# Reading an antibody interface with a YkuS family protein

The antibody Fv in this study covered a patch of a YkuS family protein from Clostridia where two helices met their neighboring loops. One helix offered an asparagine, an isoleucine and acidic side chains. Beside it, a loop presented exposed backbone and a phenylalanine before leading into the other helix, which began with a proline and two glutamates. All structures and outcomes described here came from computation, and none was measured experimentally.

Target sequence: MKKVAVEQGLSNLHEILRESGYQVVDPRQEQRVDAFVVSGVKNNLMGMQDTNTKAPVINASGRFPEEIVNVLREKIGD

Starting binder: VH: QVQLQESGPGLVKPSQTLSLTCSFSGFSLEIEINGVGWIRQPSGKGLEWLAHITWNSDKYYNPSLKSRLTISKDTSKNQVSLKITSVTAADTAVYFCAHLDGIVISFDYWGQGTLVTVSS VL: DIQMTQSTSSLSASVGDRVTITCRASQSIHGLLNWYQQKPGKAVKLLIYYTSNLQSGVPSRFSGSGSGTDYTLTISSLQQEDFATYFCQQGPFAPITFGQGTKLEIK

The two are predicted to dock like this:
Amino acid sequence: MKKVAVEQGLSNLHEILRESGYQVVDPRQEQRVDAFVVSGVKNNLMGMQDTNTKAPVINASGRFPEEIVNVLREKIGD
Amino acid sequence: QVQLQESGPGLVKPSQTLSLTCSFSGFSLEIEINGVGWIRQPSGKGLEWLAHITWNSDKYYNPSLKSRLTISKDTSKNQVSLKITSVTAADTAVYFCAHLDGIVISFDYWGQGTLVTVSS
Amino acid sequence: DIQMTQSTSSLSASVGDRVTITCRASQSIHGLLNWYQQKPGKAVKLLIYYTSNLQSGVPSRFSGSGSGTDYTLTISSLQQEDFATYFCQQGPFAPITFGQGTKLEIK
């Protein structure tokens, strides 16, 4: 099951992501994830983590939740 | 204090372009995860989403009207504009603009609406 | 397109009644369901966002629940000012769609 770290404040995405087959994790508690979903106001969610992760960062700002799921499927699969 | 107000022509002849302006205050359409949308309501009918524009200038249109719709924003004037080309009587409605919360996809503050009548 | 169906177009009730208004989506909308109130000559008012969260300034007699495709708005003790039309709206899918509305009338 692919792990997706979701920025705090985007909890509206939790149900759709879980129902789409993703494991939703807290970026502050999980360092090894398959993708990050962030608000887009600020793309440095993992600036304090490490820069050696290759997980894509998806900007959720202004997008329908379905759009975000489609981007995740494209970049990391389900 | 969030406020939005619609401005429109009141009466438009068929085949003309309907131009609407939403003037707003109490929020920024530049740095928050938000937007401004247009919703219309024909007399005695339900609500139909038309379009919205986001803080980062992404534009979303109802596909049933997409070829006729143009949405834009002017953040220096705190305005969002909607144009609807080639209007018919079916476009007669009250037109609302509303603030979009981009996180929960809700319209949390609405204008009072402006009636537009399409009549020959 | 996600169709939002409010099976009851008009509902009669008395002050003090418990009222439930239902909304069904044509597919799962993952809890991203909002409720609005509209009174004649007034701006539309958001009541409930994300299924069950009360918008600021909305009386606590309003509540929401549901999941998947089935959602409800409940008014626990109907007041005179609650006679209005109520709309649901789904958020996760473009185009944004509303239910047809349920008009709540005084009995």

Residues are numbered sequentially along each chain rather than by an antibody convention. Binder residues carry the label VH or VL, and all others belong to the target. Each mutant was made from the current lead, initially the starting binder, and compared with it.

## Around the target's Gly62 to Glu67 stretch

In the computational screen, VH Tyr60Val was predicted to weaken binding. In CDR-H2, the tyrosine had rested against target Phe64 and Glu67 and formed hydrogen bonds with Glu67 and the Gly62 backbone. The mutant could not be placed reliably on the target, so its contacts were unknown. Valine, short and without a hydroxyl, probably could not reach the same partners. The starting binder remained the current lead.

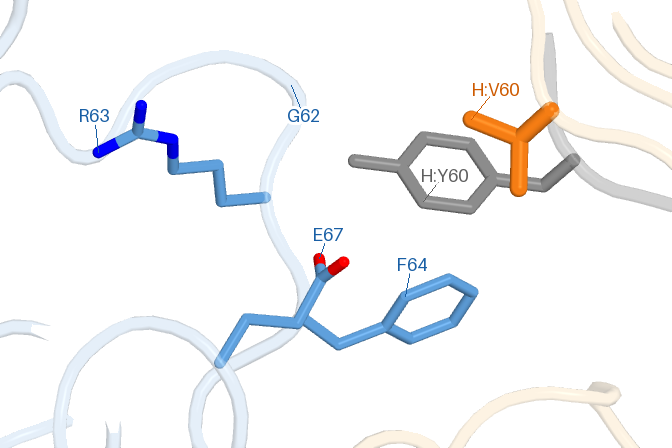
VH Tyr60Val is shown with the old side chain in gray, the new one in orange, and target Gly62, Arg63, Phe64 and Glu67 in blue. Here and below, any dashes link polar atoms that lie close in one sampled model; the text counts only contacts that most of the models share.

With VL Gly91Tyr in place, the binder was expected to bind the target far better. This CDR-L3 glycine had only grazed target Phe64 and Pro65, whereas tyrosine lay against Pro65 and hydrogen-bonded to Asn12. The ring apparently filled vacant space and linked the two helices.

The heavy chain also adjusted. VH Gly102 gained a backbone hydrogen bond with target Gly62, VH Ile33 met Ser61, and VH Ile103 met Leu10, while VH Trp55 lost contact with Val41 and VH Tyr60 let go of Glu67. This mutant became the current lead.

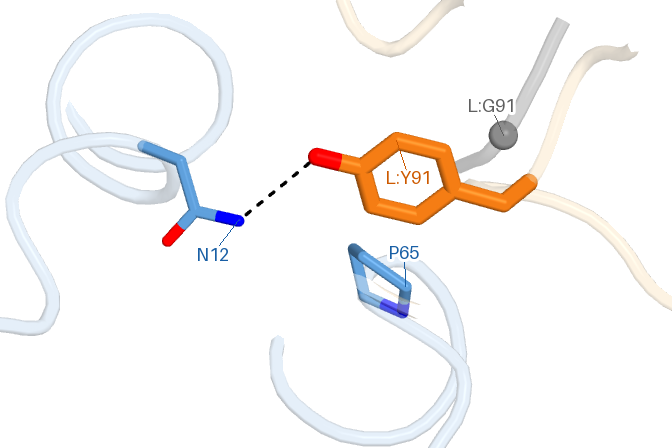
VL Gly91Tyr is shown beside target Asn12 and Pro65.

VH Tyr60Val/Ile105Val, when placed in the current lead, shifted predicted binding very unfavorably. VH Tyr60 had still leaned on target Phe64, while VH Ile105 in CDR-H3 had only brushed Arg63. No dependable bound structure emerged. Losing the tyrosine probably contributed, given its earlier result, but the share due to VH Ile105Val could not be separated. Neither mutation was kept.

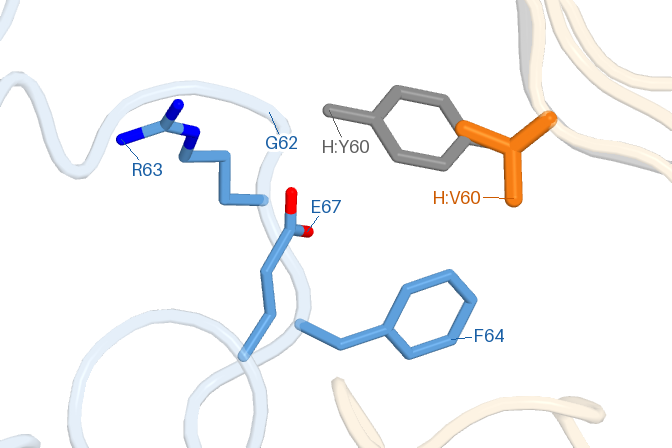
VH Tyr60Val is shown with the mutant overlaid on the earlier design's pose, near target Gly62, Arg63, Phe64 and Glu67.

## The light chain along the helices

Computationally, the binder carrying VL His30Met bound less well than the current lead. The CDR-L1 histidine had contacted target Ile16 and Glu19 and hydrogen-bonded to the latter. Methionine touched both and reached Glu15, but lacked that bond. Elsewhere, VL Leu32 lost target Ile16, and VH His52 gained a hydrogen bond to the Gly62 backbone. A compact polar ring seemed to suit this acidic surface better than a flexible nonpolar chain, and histidine stayed.

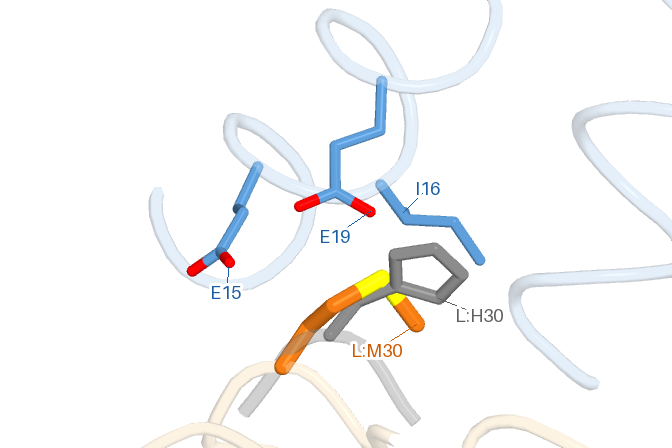
VL His30Met is shown against target Glu15, Ile16 and Glu19.

Introduced into the current lead, VL Tyr91Trp/Ile96Val was a predicted setback for binding. Tryptophan sat against target Asn12 and Pro65 without tyrosine's hydrogen bond, and the smaller valine, also in CDR-L3, still touched Phe64. VH Ile105 gained contact with Phe64, while VL Leu32 lost Ile16. The missing hydrogen bond was a plausible cause, although the shorter side chain at VL position 96 could also have mattered. The pair was set aside.

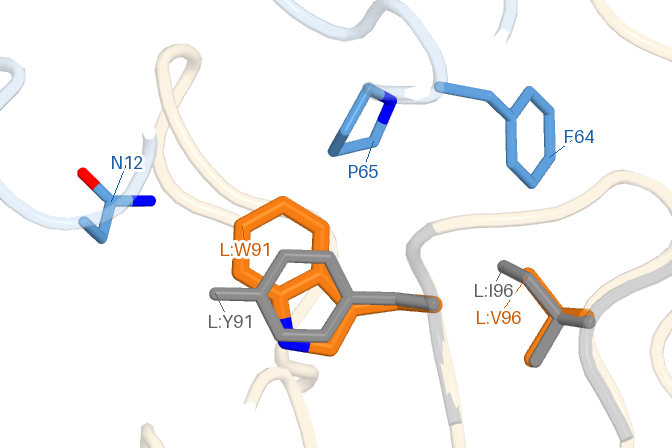
VL Tyr91Trp/Ile96Val is shown with target Asn12, Phe64 and Pro65.

VL His30Arg/Tyr50Arg was predicted to weaken binding greatly. It replaced the histidine that engaged target Ile16 and Glu19, along with the CDR-L2 tyrosine that lay against Asn12. The modelled complex was too uncertain to show what either arginine did. Positive charge might seem a natural match for a helix bearing glutamates, but long charged side chains also need room and suitable geometry. Neither mutation could be blamed individually, and both were dropped.

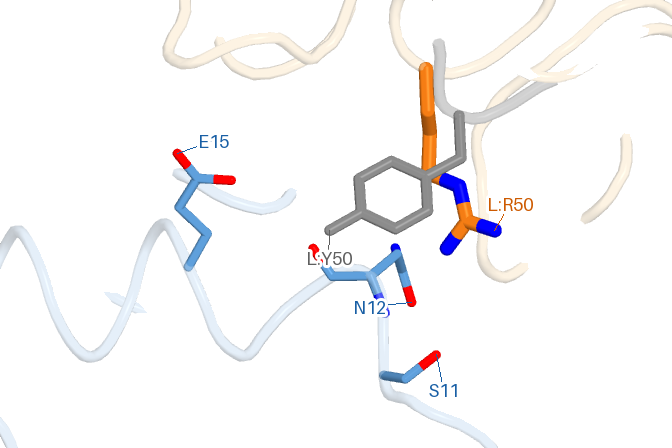
VL Tyr50Arg is shown near target Ser11, Asn12 and Glu15.

## From the target's Ser61 across to Asn12

With VH Ile33Gly in place, the binder was expected to bind about as well as before. The CDR-H1 isoleucine had covered target Ser39, Gly40 and Ser61. Glycine instead used its backbone to hydrogen-bond to Ser61. Nearby, VH Glu32 came against target Gly40, and VH Trp55 lost contact with Ser61. These exchanges may have balanced out, and the current lead was retained.

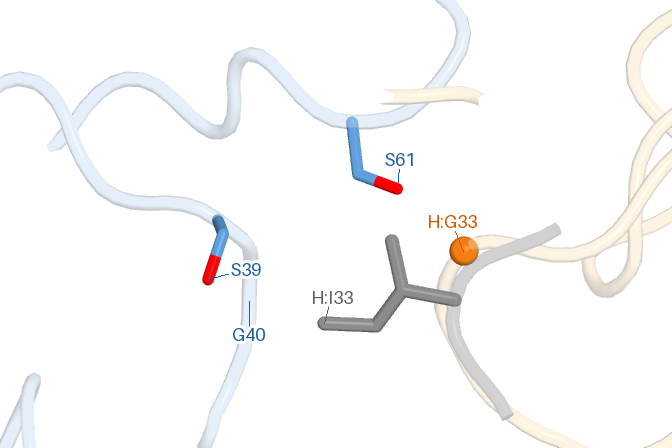
VH Ile33Gly is shown beside target Ser39, Gly40 and Ser61.

Placing VL Tyr91Lys in the current lead shifted computed binding sharply for the worse. Tyrosine had joined target Asn12 and Pro65, and the lysine mutant gave no trustworthy binding arrangement. Lysine can donate hydrogen bonds, but it lacks a flat face to lay against proline, and burying its charge was probably costly. Tyrosine was kept.

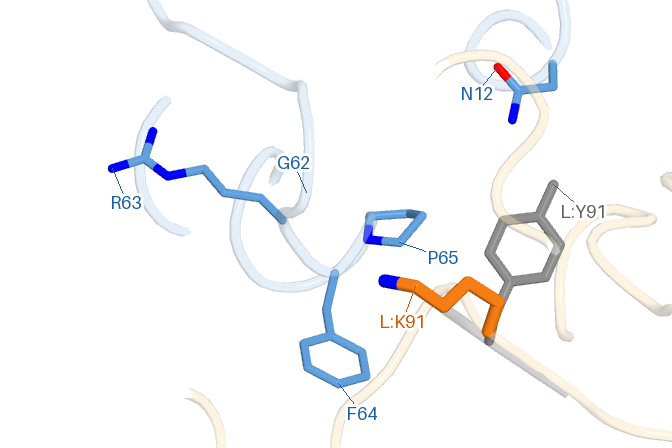
VL Tyr91Lys is shown superimposed on the earlier design's pose, among target Asn12, Gly62, Arg63, Phe64 and Pro65.

Computationally, the binder carrying VH Ile103Ser/Val104Leu bound comparably to the current lead. In CDR-H3, serine preserved the isoleucine's contact with target Leu10 but not its backbone hydrogen bond to Asn12. Leucine settled against Asn12, which valine had scarcely reached. VH His52 and VH Trp55 gained hydrogen bonds to the target's Gly62 backbone and Ser61, respectively, VH Ile105 met Phe64, and VH Ile33 lost Ser61. The added contacts brought no clear predicted benefit, so the pair was not carried forward.

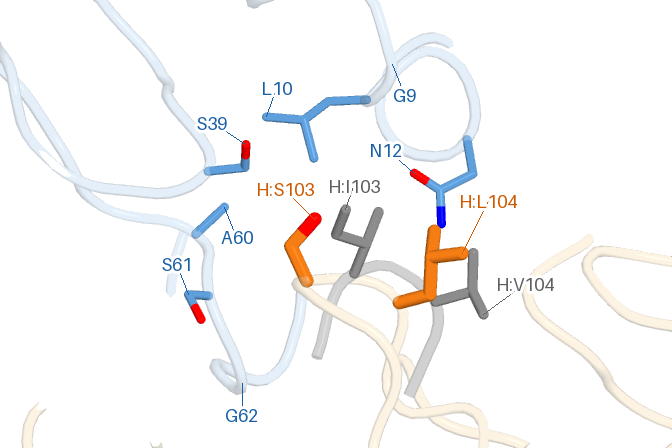
VH Ile103Ser/Val104Leu is shown with surrounding target residues, including Leu10, Asn12, Ser61 and Gly62.

## The target's Gly62 backbone, Phe64 and Glu66

Introduced into the current lead, VH Thr54Trp was a predicted improvement for binding. The CDR-H2 threonine had made only glancing contact with target Gly62. Tryptophan covered that residue and hydrogen-bonded to its backbone. Glycine leaves its backbone accessible, which probably suited a broad indole ring with its own hydrogen-bond donor. VH Tyr60 also regained its packing and hydrogen bond with target Glu67, and VH Ile105 came against Phe64. The mutant became the current lead, with VL Tyr91 still in place.

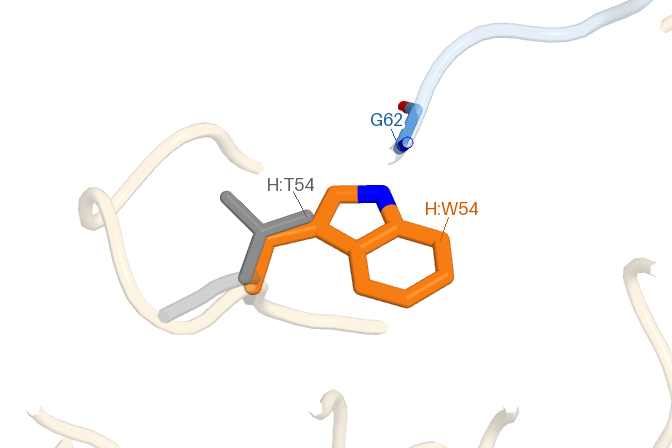
VH Thr54Trp is shown next to target Gly62.

In the screen, VL Pro92Val/Phe93Arg was predicted to strengthen binding. Valine kept the proline's backbone hydrogen bond with target Glu66, though it gave up contact with Pro65. Arginine lay along Glu66 as phenylalanine had, and added a salt bridge. VL His30 also reached target Glu15, while VL Leu32 lost contact with Asn12. Charge pairing offered a reasonable explanation, but neither mutation was tested alone. Both were carried into the current lead.

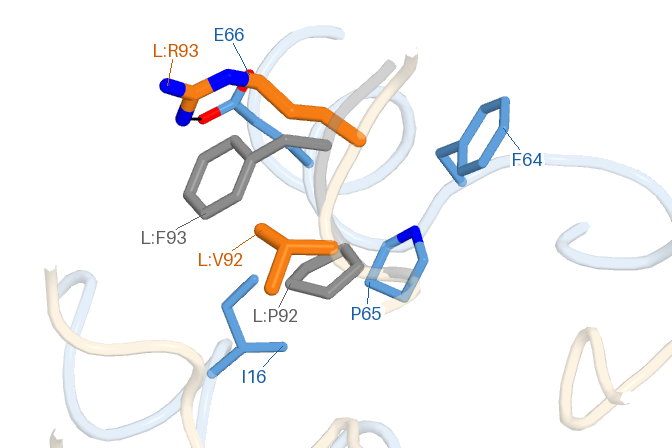
VL Pro92Val/Phe93Arg is shown with target Ile16, Phe64, Pro65 and Glu66.

With VH Asp58Gly/Ile105Phe in place, modelled binding stayed much the same. Neither aspartate nor glycine at VH position 58 in CDR-H2 touched the target consistently. Phenylalanine extended the isoleucine's contact with target Phe64 to include Gly62 and Arg63. The contacts did not explain why this wider coverage brought no gain, and the pair was left out.

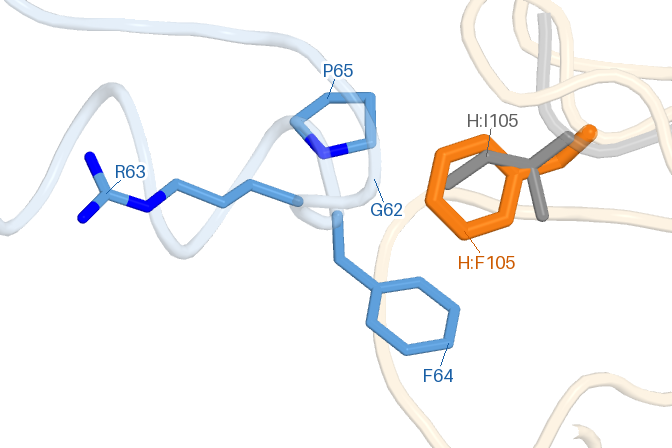
VH Ile105Phe is shown beside target Gly62, Arg63, Phe64 and Pro65.

VL Val92Arg, when placed in the current lead, left predicted binding about where it was. Arginine maintained the backbone hydrogen bond with target Glu66 and added packing and a salt bridge there. Because VL Arg93 already paired with that glutamate, further positive charge may have had little to offer. Valine remained.

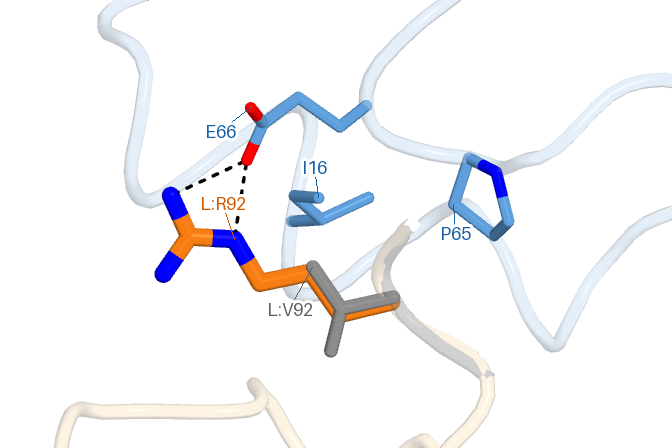
VL Val92Arg is shown near target Ile16, Pro65 and Glu66.

## Side chains facing the target's Ser61, Asn12 and Phe64

Computationally, the binder carrying VH Ile33Gln/VL Tyr50His bound on a par with the current lead. Glutamine exchanged the isoleucine's packing against target Ser61 for a hydrogen bond, and histidine rested against Asn12 as tyrosine had. VH Ile103 lost its contact with Ser61. Together with the glycine mutant, this suggested that VH position 33 tolerated quite different chemistries. Neither mutation was adopted.

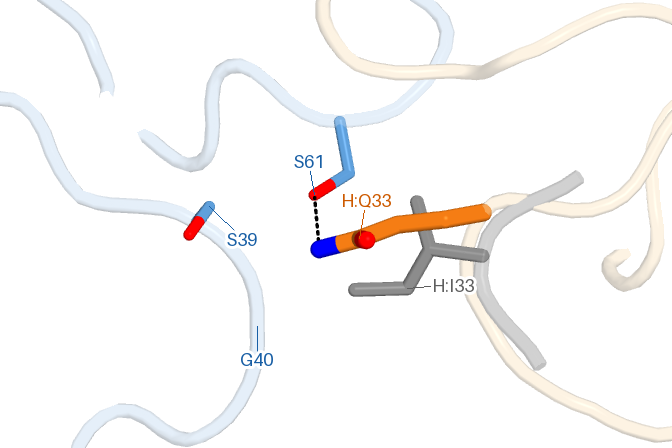
VH Ile33Gln is shown with target Ser39, Gly40 and Ser61.

Introduced into the current lead, VH Ile105Leu was a neutral change for predicted binding. Both side chains contacted target Phe64, and their similar size and hydrophobicity probably made them interchangeable there. Isoleucine was retained.

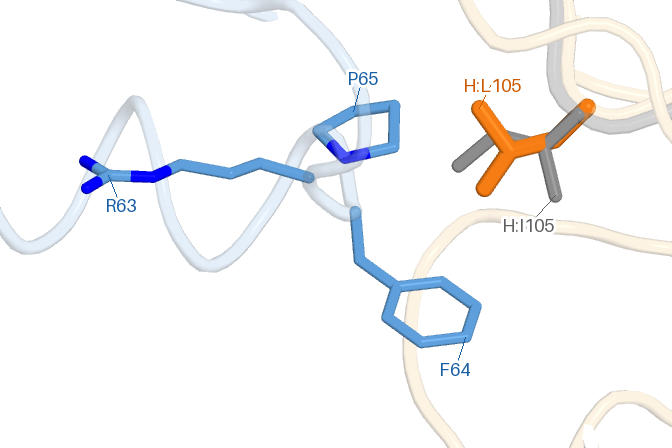
VH Ile105Leu is shown beside target Arg63, Phe64 and Pro65.

## The interface as a whole

The highest-ranked design carried VH Thr54Trp and VL Gly91Tyr/Pro92Val/Phe93Arg. It was predicted to bind far better than the starting binder, and its interface was modelled with confidence.

Final binder: VH: QVQLQESGPGLVKPSQTLSLTCSFSGFSLEIEINGVGWIRQPSGKGLEWLAHIWWNSDKYYNPSLKSRLTISKDTSKNQVSLKITSVTAADTAVYFCAHLDGIVISFDYWGQGTLVTVSS VL: DIQMTQSTSSLSASVGDRVTITCRASQSIHGLLNWYQQKPGKAVKLLIYYTSNLQSGVPSRFSGSGSGTDYTLTISSLQQEDFATYFCQQYVRAPITFGQGTKLEIK

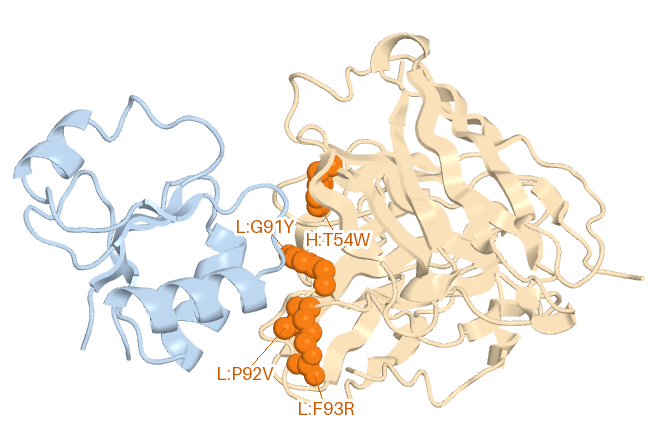
The whole final complex is shown with the target in pale blue, the binder in pale orange, and side chains that differ from the start as orange spheres.

The predictions favored aromatic side chains that combined packing with a well-placed hydrogen bond. The clearest case was VL Tyr91, between target Asn12 and Pro65. The same pattern appeared in VH Trp54 over Gly62, VH Tyr60 across Gly62, Phe64 and Glu67, and VL His30 against Ile16 and Glu19. At target Glu66, they favored VL Val92 and VL Arg93 as a pair, supplying a backbone hydrogen bond and a complementary charge.

Target Phe64 sat among VH His52, VH Tyr60, VH Ile105, VL Ala94 and VL Ile96, suggesting a preference for aromatic and nonpolar neighbors. There was latitude at VH position 105 among larger hydrophobic residues, and at VH position 33 more broadly, but extra contacts alone did not ensure better predicted binding.

The predictions argued against valine at VH position 60, glycine or lysine at VL position 91, and methionine at VL position 30. They also disfavored VL Tyr91Trp/Ile96Val and VL His30Arg/Tyr50Arg as combinations. Overall, they favored a binder that kept its hydrogen-bonding rings, enclosed target Phe64 and Pro65, and placed a positive charge within reach of Glu66.